# Fitting a helical minibinder to the sheet of CyaY

A tryptophan, set on a strand among small and polar side chains, is the landmark of this site on CyaY, an iron-sulfur cluster assembly protein from unclassified Gammaproteobacteria. The binder is a helical protein of 93 residues. Every structure and every effect on binding described here is computed, not measured.

Target sequence: MIGSKDLSTNSDERWYNSHVDTLLMLIEDRFDDLEEDIDVDGANGQLTLTFSDRSQMVISRQPVQQEIWVAAKSGGFHLKWHTDHWSCAVTGERFSALLNRILGEQAGLKFDVFNPEDGL

Starting binder: SKALFDLYKSIMKAGLPMVKAKLEEYEKQKGGKKDKDFEKKFDGLEKNFDDIVEKMKNAPDDEDDEDQIRVLVMAFMFPAIDLILELEKKMNQ

The binder meets the target with helix 3. In the middle, its Phe78 and Ile81 lie against that tryptophan, Trp69, while its Val71, Met74 and Ala75 cover nearby strand residues. The start of the helix faces target Lys73, and the far end reaches the target loop from Pro63 to Gln65. Each candidate is made from the working design, the best one so far.

## The far end and middle of helix 3

What happens with glutamine in place of the binder's Glu86?

Prediction: The calculation favors it, and the change is kept. Glu86 only grazes target Val64, whereas Gln86 settles against it. A neutral amide is probably easier than a carboxylate to hold beside a hydrophobic side chain.

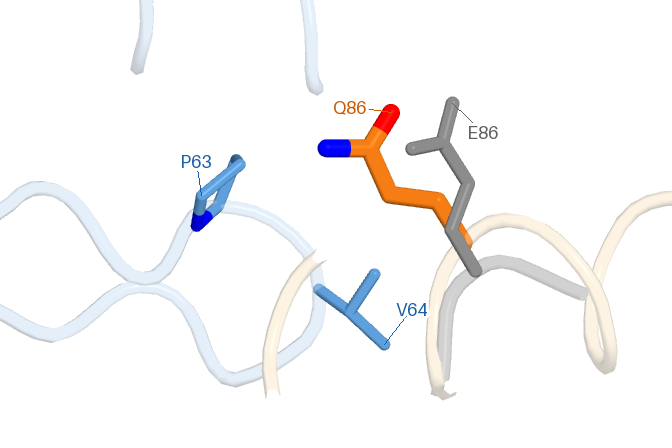
Glutamine (orange) in place of Glu86 (gray), with target Pro63 and Val64 (blue). These views use one predicted model apiece and draw its polar contacts as dashes; a bond that most other predictions lack is treated as absent in the text.

How does the binder fare with glutamine in place of Ile11 and serine in place of Asp82?

Prediction: The pair is predicted to stabilize the complex, and both changes are carried forward. Position 11, in helix 1, has no lasting target contact either way. Asp82 rests on target Pro63, while the smaller serine only skims Arg61 to Pro63. Binder Gln86 now reaches Pro63, and binder Gln68 trades its hydrogen bond to the backbone of target Arg54 for bonds to Gln56. Removing a charge beside the loop may help, but neither change is tested alone.

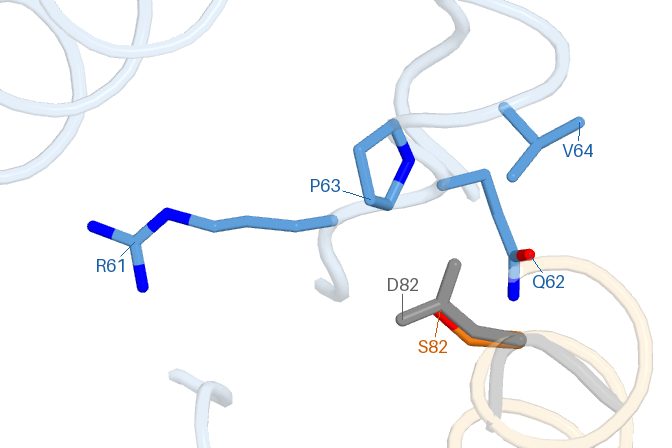
Serine in place of Asp82, with target Arg61, Gln62, Pro63 and Val64.

What follows from glutamine in place of the binder's Asp65 and leucine in place of Ala75?

Prediction: A large predicted loss, so the candidate is dropped. The binder adopts a different pose, and position 65 loses its salt bridge to target Lys73. Ala75 sits on target Val58 and hydrogen-bonds through its backbone to Gln46; leucine loses that bond and hardly reaches Val58. Crowding, the missing charge or both could be responsible.

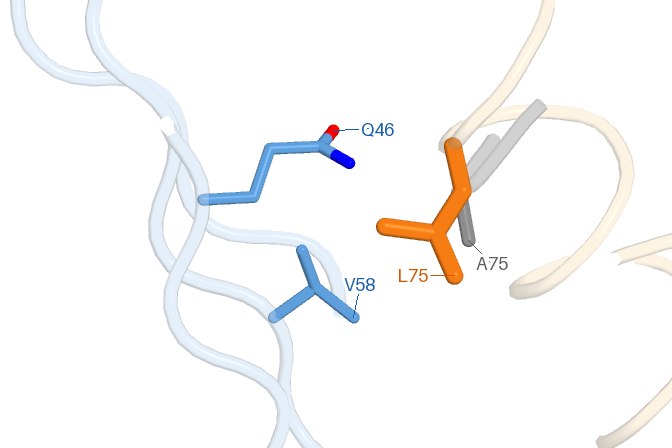
Leucine in place of Ala75, with target Gln46 and Val58.

## Helix 2 beside the sheet

What does arginine do in place of the binder's Asn48?

Prediction: It is disfavored by the calculation, and asparagine stays. Asn48 lightly brushes target Asn44 and Gln46. Arginine forms a hydrogen bond to the backbone of target Ala43, but the bond between binder Ala75 and target Gln46 disappears. The long side chain may gain a peripheral contact by disturbing a central one.

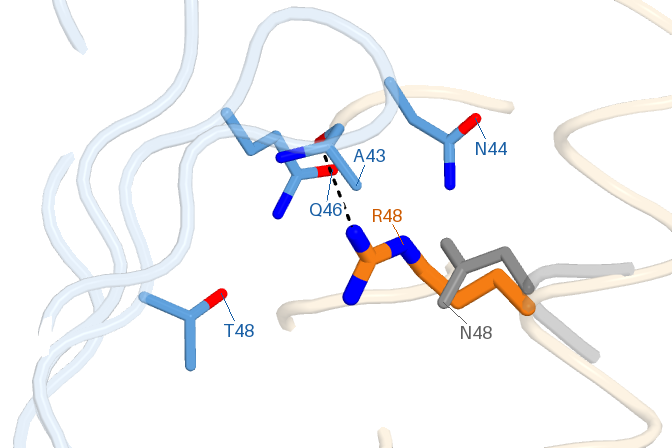
Arginine in place of Asn48, with target Ala43, Asn44, Gln46 and Thr48.

## Helix 3 along the strands

What is the effect of glycine in place of the binder's Asp67?

Prediction: Computed binding is about the same, and Asp67 remains. Aspartate leans on target Lys73, which glycine scarcely meets. This suggests that the contact contributes little.

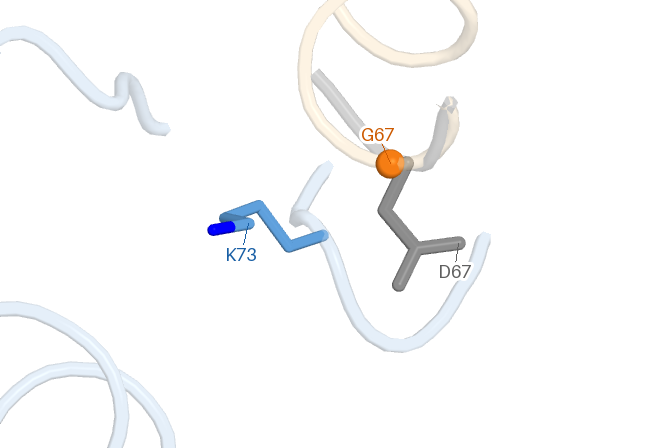
Glycine in place of Asp67, with target Lys73.

How does the complex respond to lysine in place of the binder's Gln68?

Prediction: Lysine is predicted to destabilize it greatly and is not kept. Gln68 hydrogen-bonds to the backbone and side chain of target Gln56. Lysine stays against target Ser55 but bonds to the backbone of Asp53 instead, and binder Val71 loses touch with target Lys73. Unlike an amide, lysine cannot accept a hydrogen bond, and its charge may be unwelcome near target Arg54 and Lys73.

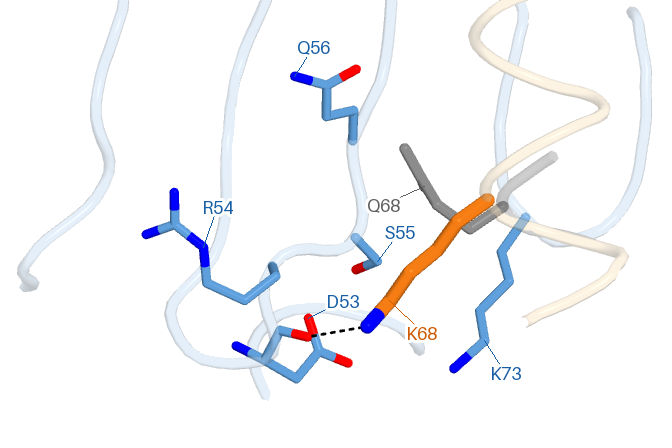
Lysine in place of Gln68, with target Asp53, Arg54, Ser55, Gln56 and Lys73.

What comes of glutamine in place of the binder's Leu72 together with leucine in place of Ala75?

Prediction: The pair is strongly disfavored by the calculation and is set aside. Beforehand, Leu72 lies just within reach of target Gln56, and Ala75 fits against target Val58 and Gln46. Afterward, the binder cannot be placed reliably, so there are no new contacts to interpret. Both candidates containing Leu75 suffer large predicted losses, which suggests a lack of room there, although each also carries another change.

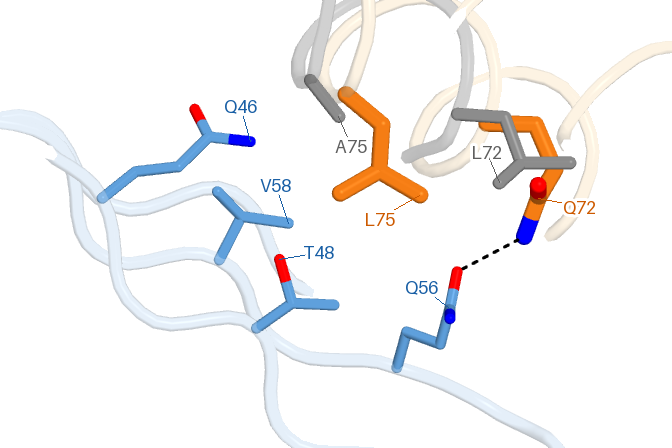
Glutamine in place of Leu72 and leucine in place of Ala75, with target Gln46, Thr48, Gln56 and Val58.

What about phenylalanine in place of the binder's Asp67?

Prediction: A predicted loss, leaving the working design as it is. The ring lies against target Lys73 as aspartate does, but binder Val71 loses its contact with that lysine. Since glycine is tolerated here, the bulky ring is a likelier cause than the missing charge.

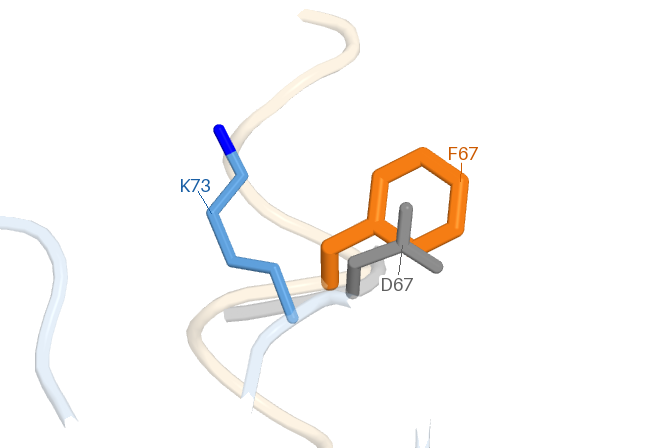
Phenylalanine in place of Asp67, with target Lys73.

What happens with leucine in place of the binder's Pro79?

Prediction: A predicted gain, and leucine joins the working design. Proline contacts target Gln46, while leucine covers Asn44 as well. It also restores a backbone NH within helix 3, which may let the helix sit differently. Further along, binder Asp65 and Asp67 gain salt bridges to target Arg54 and Lys73, respectively. Binder Gln68 moves its hydrogen bond from the backbone of target Gln56 to that of Arg54 and leaves Ser55, while binder Val71 parts from target Lys73. The benefit may therefore extend beyond local packing.

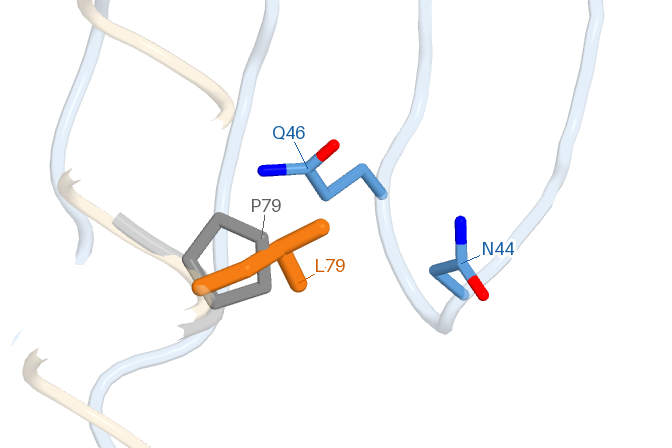
Leucine in place of Pro79, with target Asn44 and Gln46.

How does asparagine fare in place of the binder's Gln68?

Prediction: The calculation finds little difference, and Gln68 stays. The shorter amide keeps the hydrogen bond to the backbone of target Arg54 but no longer lies against Gln56. Binder Leu72 also leaves Gln56, and the salt bridges from binder Asp65 and Asp67 vanish, so these contacts appear dispensable. Set beside the lysine result, this suggests that a neutral amide suits the position.

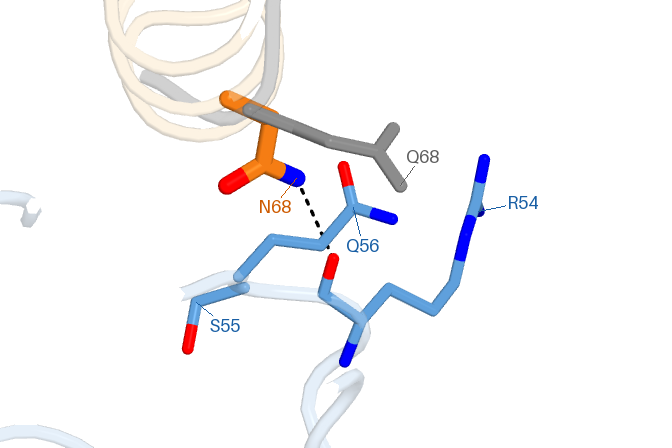
Asparagine in place of Gln68, with target Arg54, Ser55 and Gln56.

## The helices behind the interface

What does valine do in place of Ile52 in the binder's helix 2?

Prediction: Modelled binding is essentially unchanged, and valine is not adopted. Neither side chain makes lasting contact with the target, and the binder seems to tolerate the slightly smaller one.

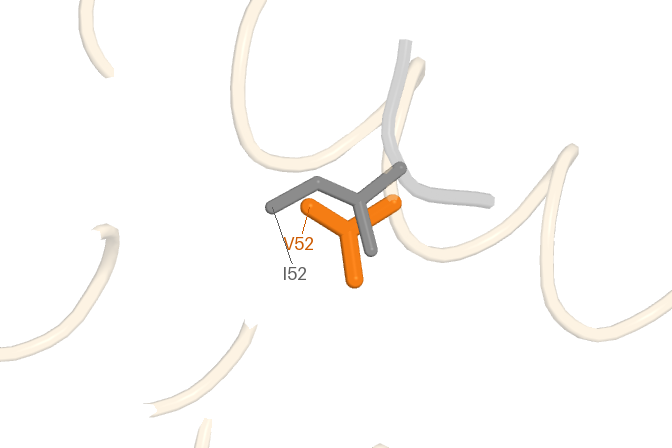
Valine in place of Ile52, with no target residue near enough to show.

What follows from lysine in place of Met18 and aspartate in place of Glu24 in the binder's helix 1?

Prediction: Neither a predicted gain nor a loss, and neither change is kept. Both positions lack steady target contact before and after, which probably explains why even an added charge matters little.

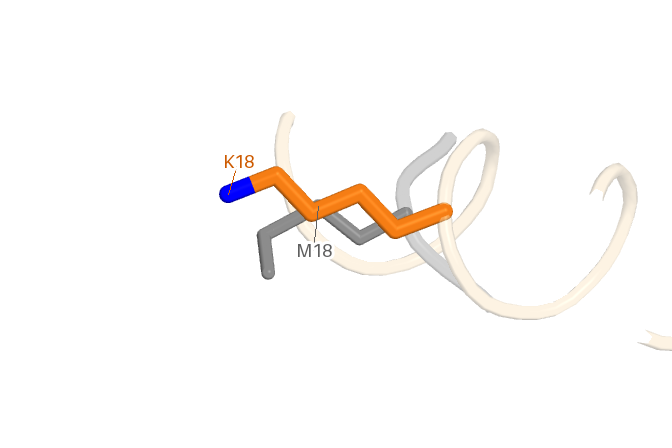
Lysine in place of Met18, with no target residue close enough to draw.

## The flanks of the site

What is the effect of isoleucine in place of the binder's Leu79?

Prediction: The two come out about level in the calculation, so leucine remains. Both cover target Asn44 and Gln46. An aliphatic side chain spanning these residues seems to matter more than where it branches.

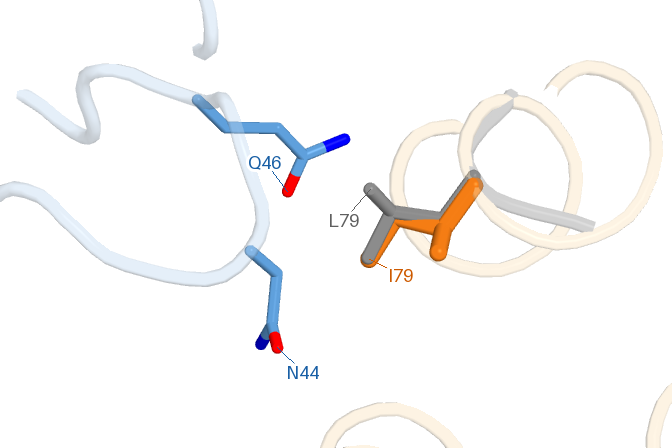
Isoleucine in place of Leu79, with target Asn44 and Gln46.

How does the binder fare with lysine in place of Asp43 and lysine in place of Arg70?

Prediction: The pair is computed to be neutral and is not carried forward. Position 43, in helix 2, holds no steady target contact in either form. Arg70, in helix 3, hydrogen-bonds to the backbone of target Lys73, while its replacement only grazes that residue. The bond appears to add little.

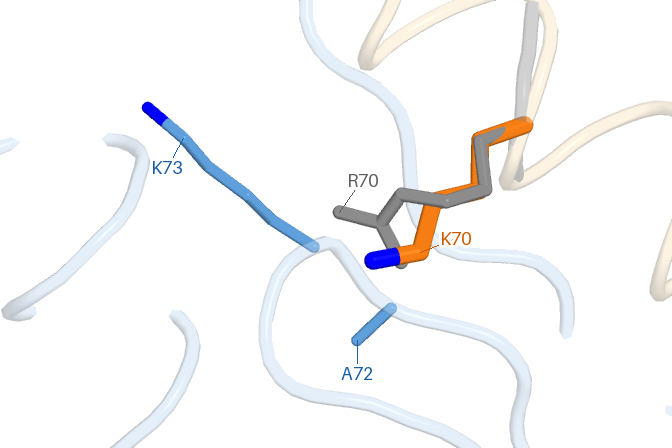
Lysine in place of Arg70, with target Ala72 and Lys73.

What about leucine in place of the binder's Asn48?

Prediction: Expected binding hardly moves, and Asn48 is retained. A faint contact with target Asn44 gives way to a faint one with Gln46, and binder Leu79 loses its contact with Gln46. Asparagine thus seems unnecessary here, and arginine's predicted loss may reflect its length or charge.

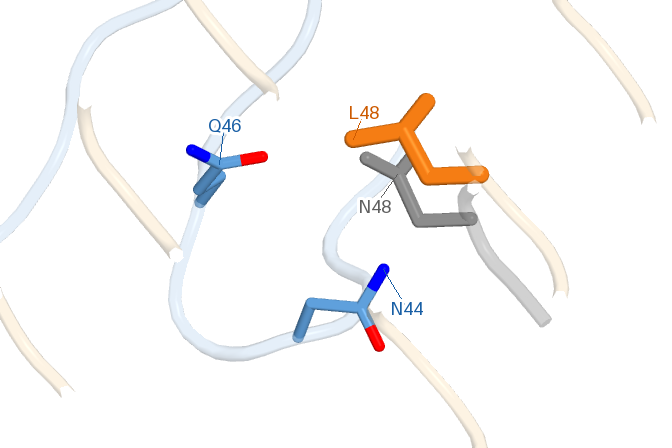
Leucine in place of Asn48, with target Asn44 and Gln46.

What comes of alanine in place of the binder's Gly15 and asparagine in place of Gly44?

Prediction: No appreciable effect is predicted, and both glycines stay. Position 15 has no lasting target contact either way. Binder Gly44 scarcely meets target Asn44, whereas the new asparagine rests against it and forms a hydrogen bond. The added contacts do not explain the flat result; perhaps they merely replace interactions with water.

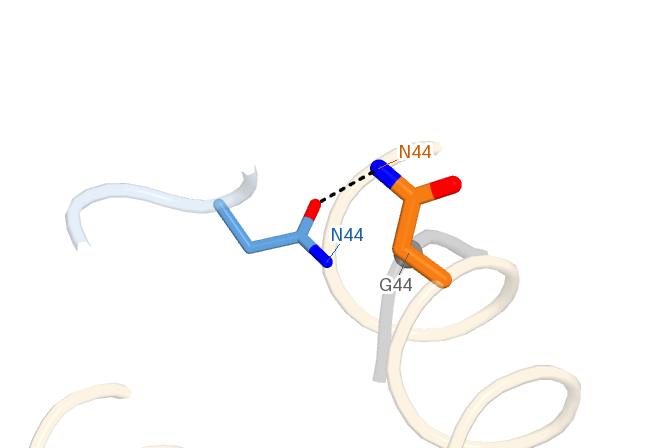
Asparagine in place of binder Gly44, with target Asn44.

## The whole interface

The best design has glutamine in place of Ile11, leucine in place of Pro79, serine in place of Asp82 and glutamine in place of Glu86. The calculation favors it over the start by a wide margin and models its interface with confidence.

Final binder: SKALFDLYKSQMKAGLPMVKAKLEEYEKQKGGKKDKDFEKKFDGLEKNFDDIVEKMKNAPDDEDDEDQIRVLVMAFMFLAISLILQLEKKMNQ

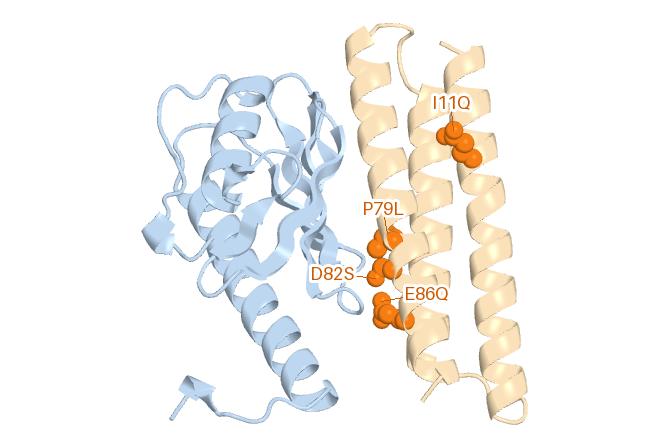
The final complex, with the target pale blue, the binder pale orange and side chains that differ from the start as orange spheres.

The predictions favor a binder that lays a hydrophobic stripe of helix 3 across the target's strands. Binder Phe78 and Ile81 meet target Trp69, binder Val71 and Met74 meet target Ala71, and binder Leu85 meets target Val64 and Gln65. These positions are never varied, so their importance is inferred from contacts alone.

Around that stripe, the predictions favor leucine or isoleucine at binder position 79, a neutral amide at 68 and glutamine over glutamate at 86. Alanine at 75 and serine at 82 also appear suitable, though the evidence comes only from paired changes. The choices to avoid are lysine at 68, phenylalanine at 67, arginine at 48 and probably leucine at 75. Individual salt bridges and hydrogen bonds at the rim can come and go with little predicted effect, so a close fit along helix 3 seems to matter most.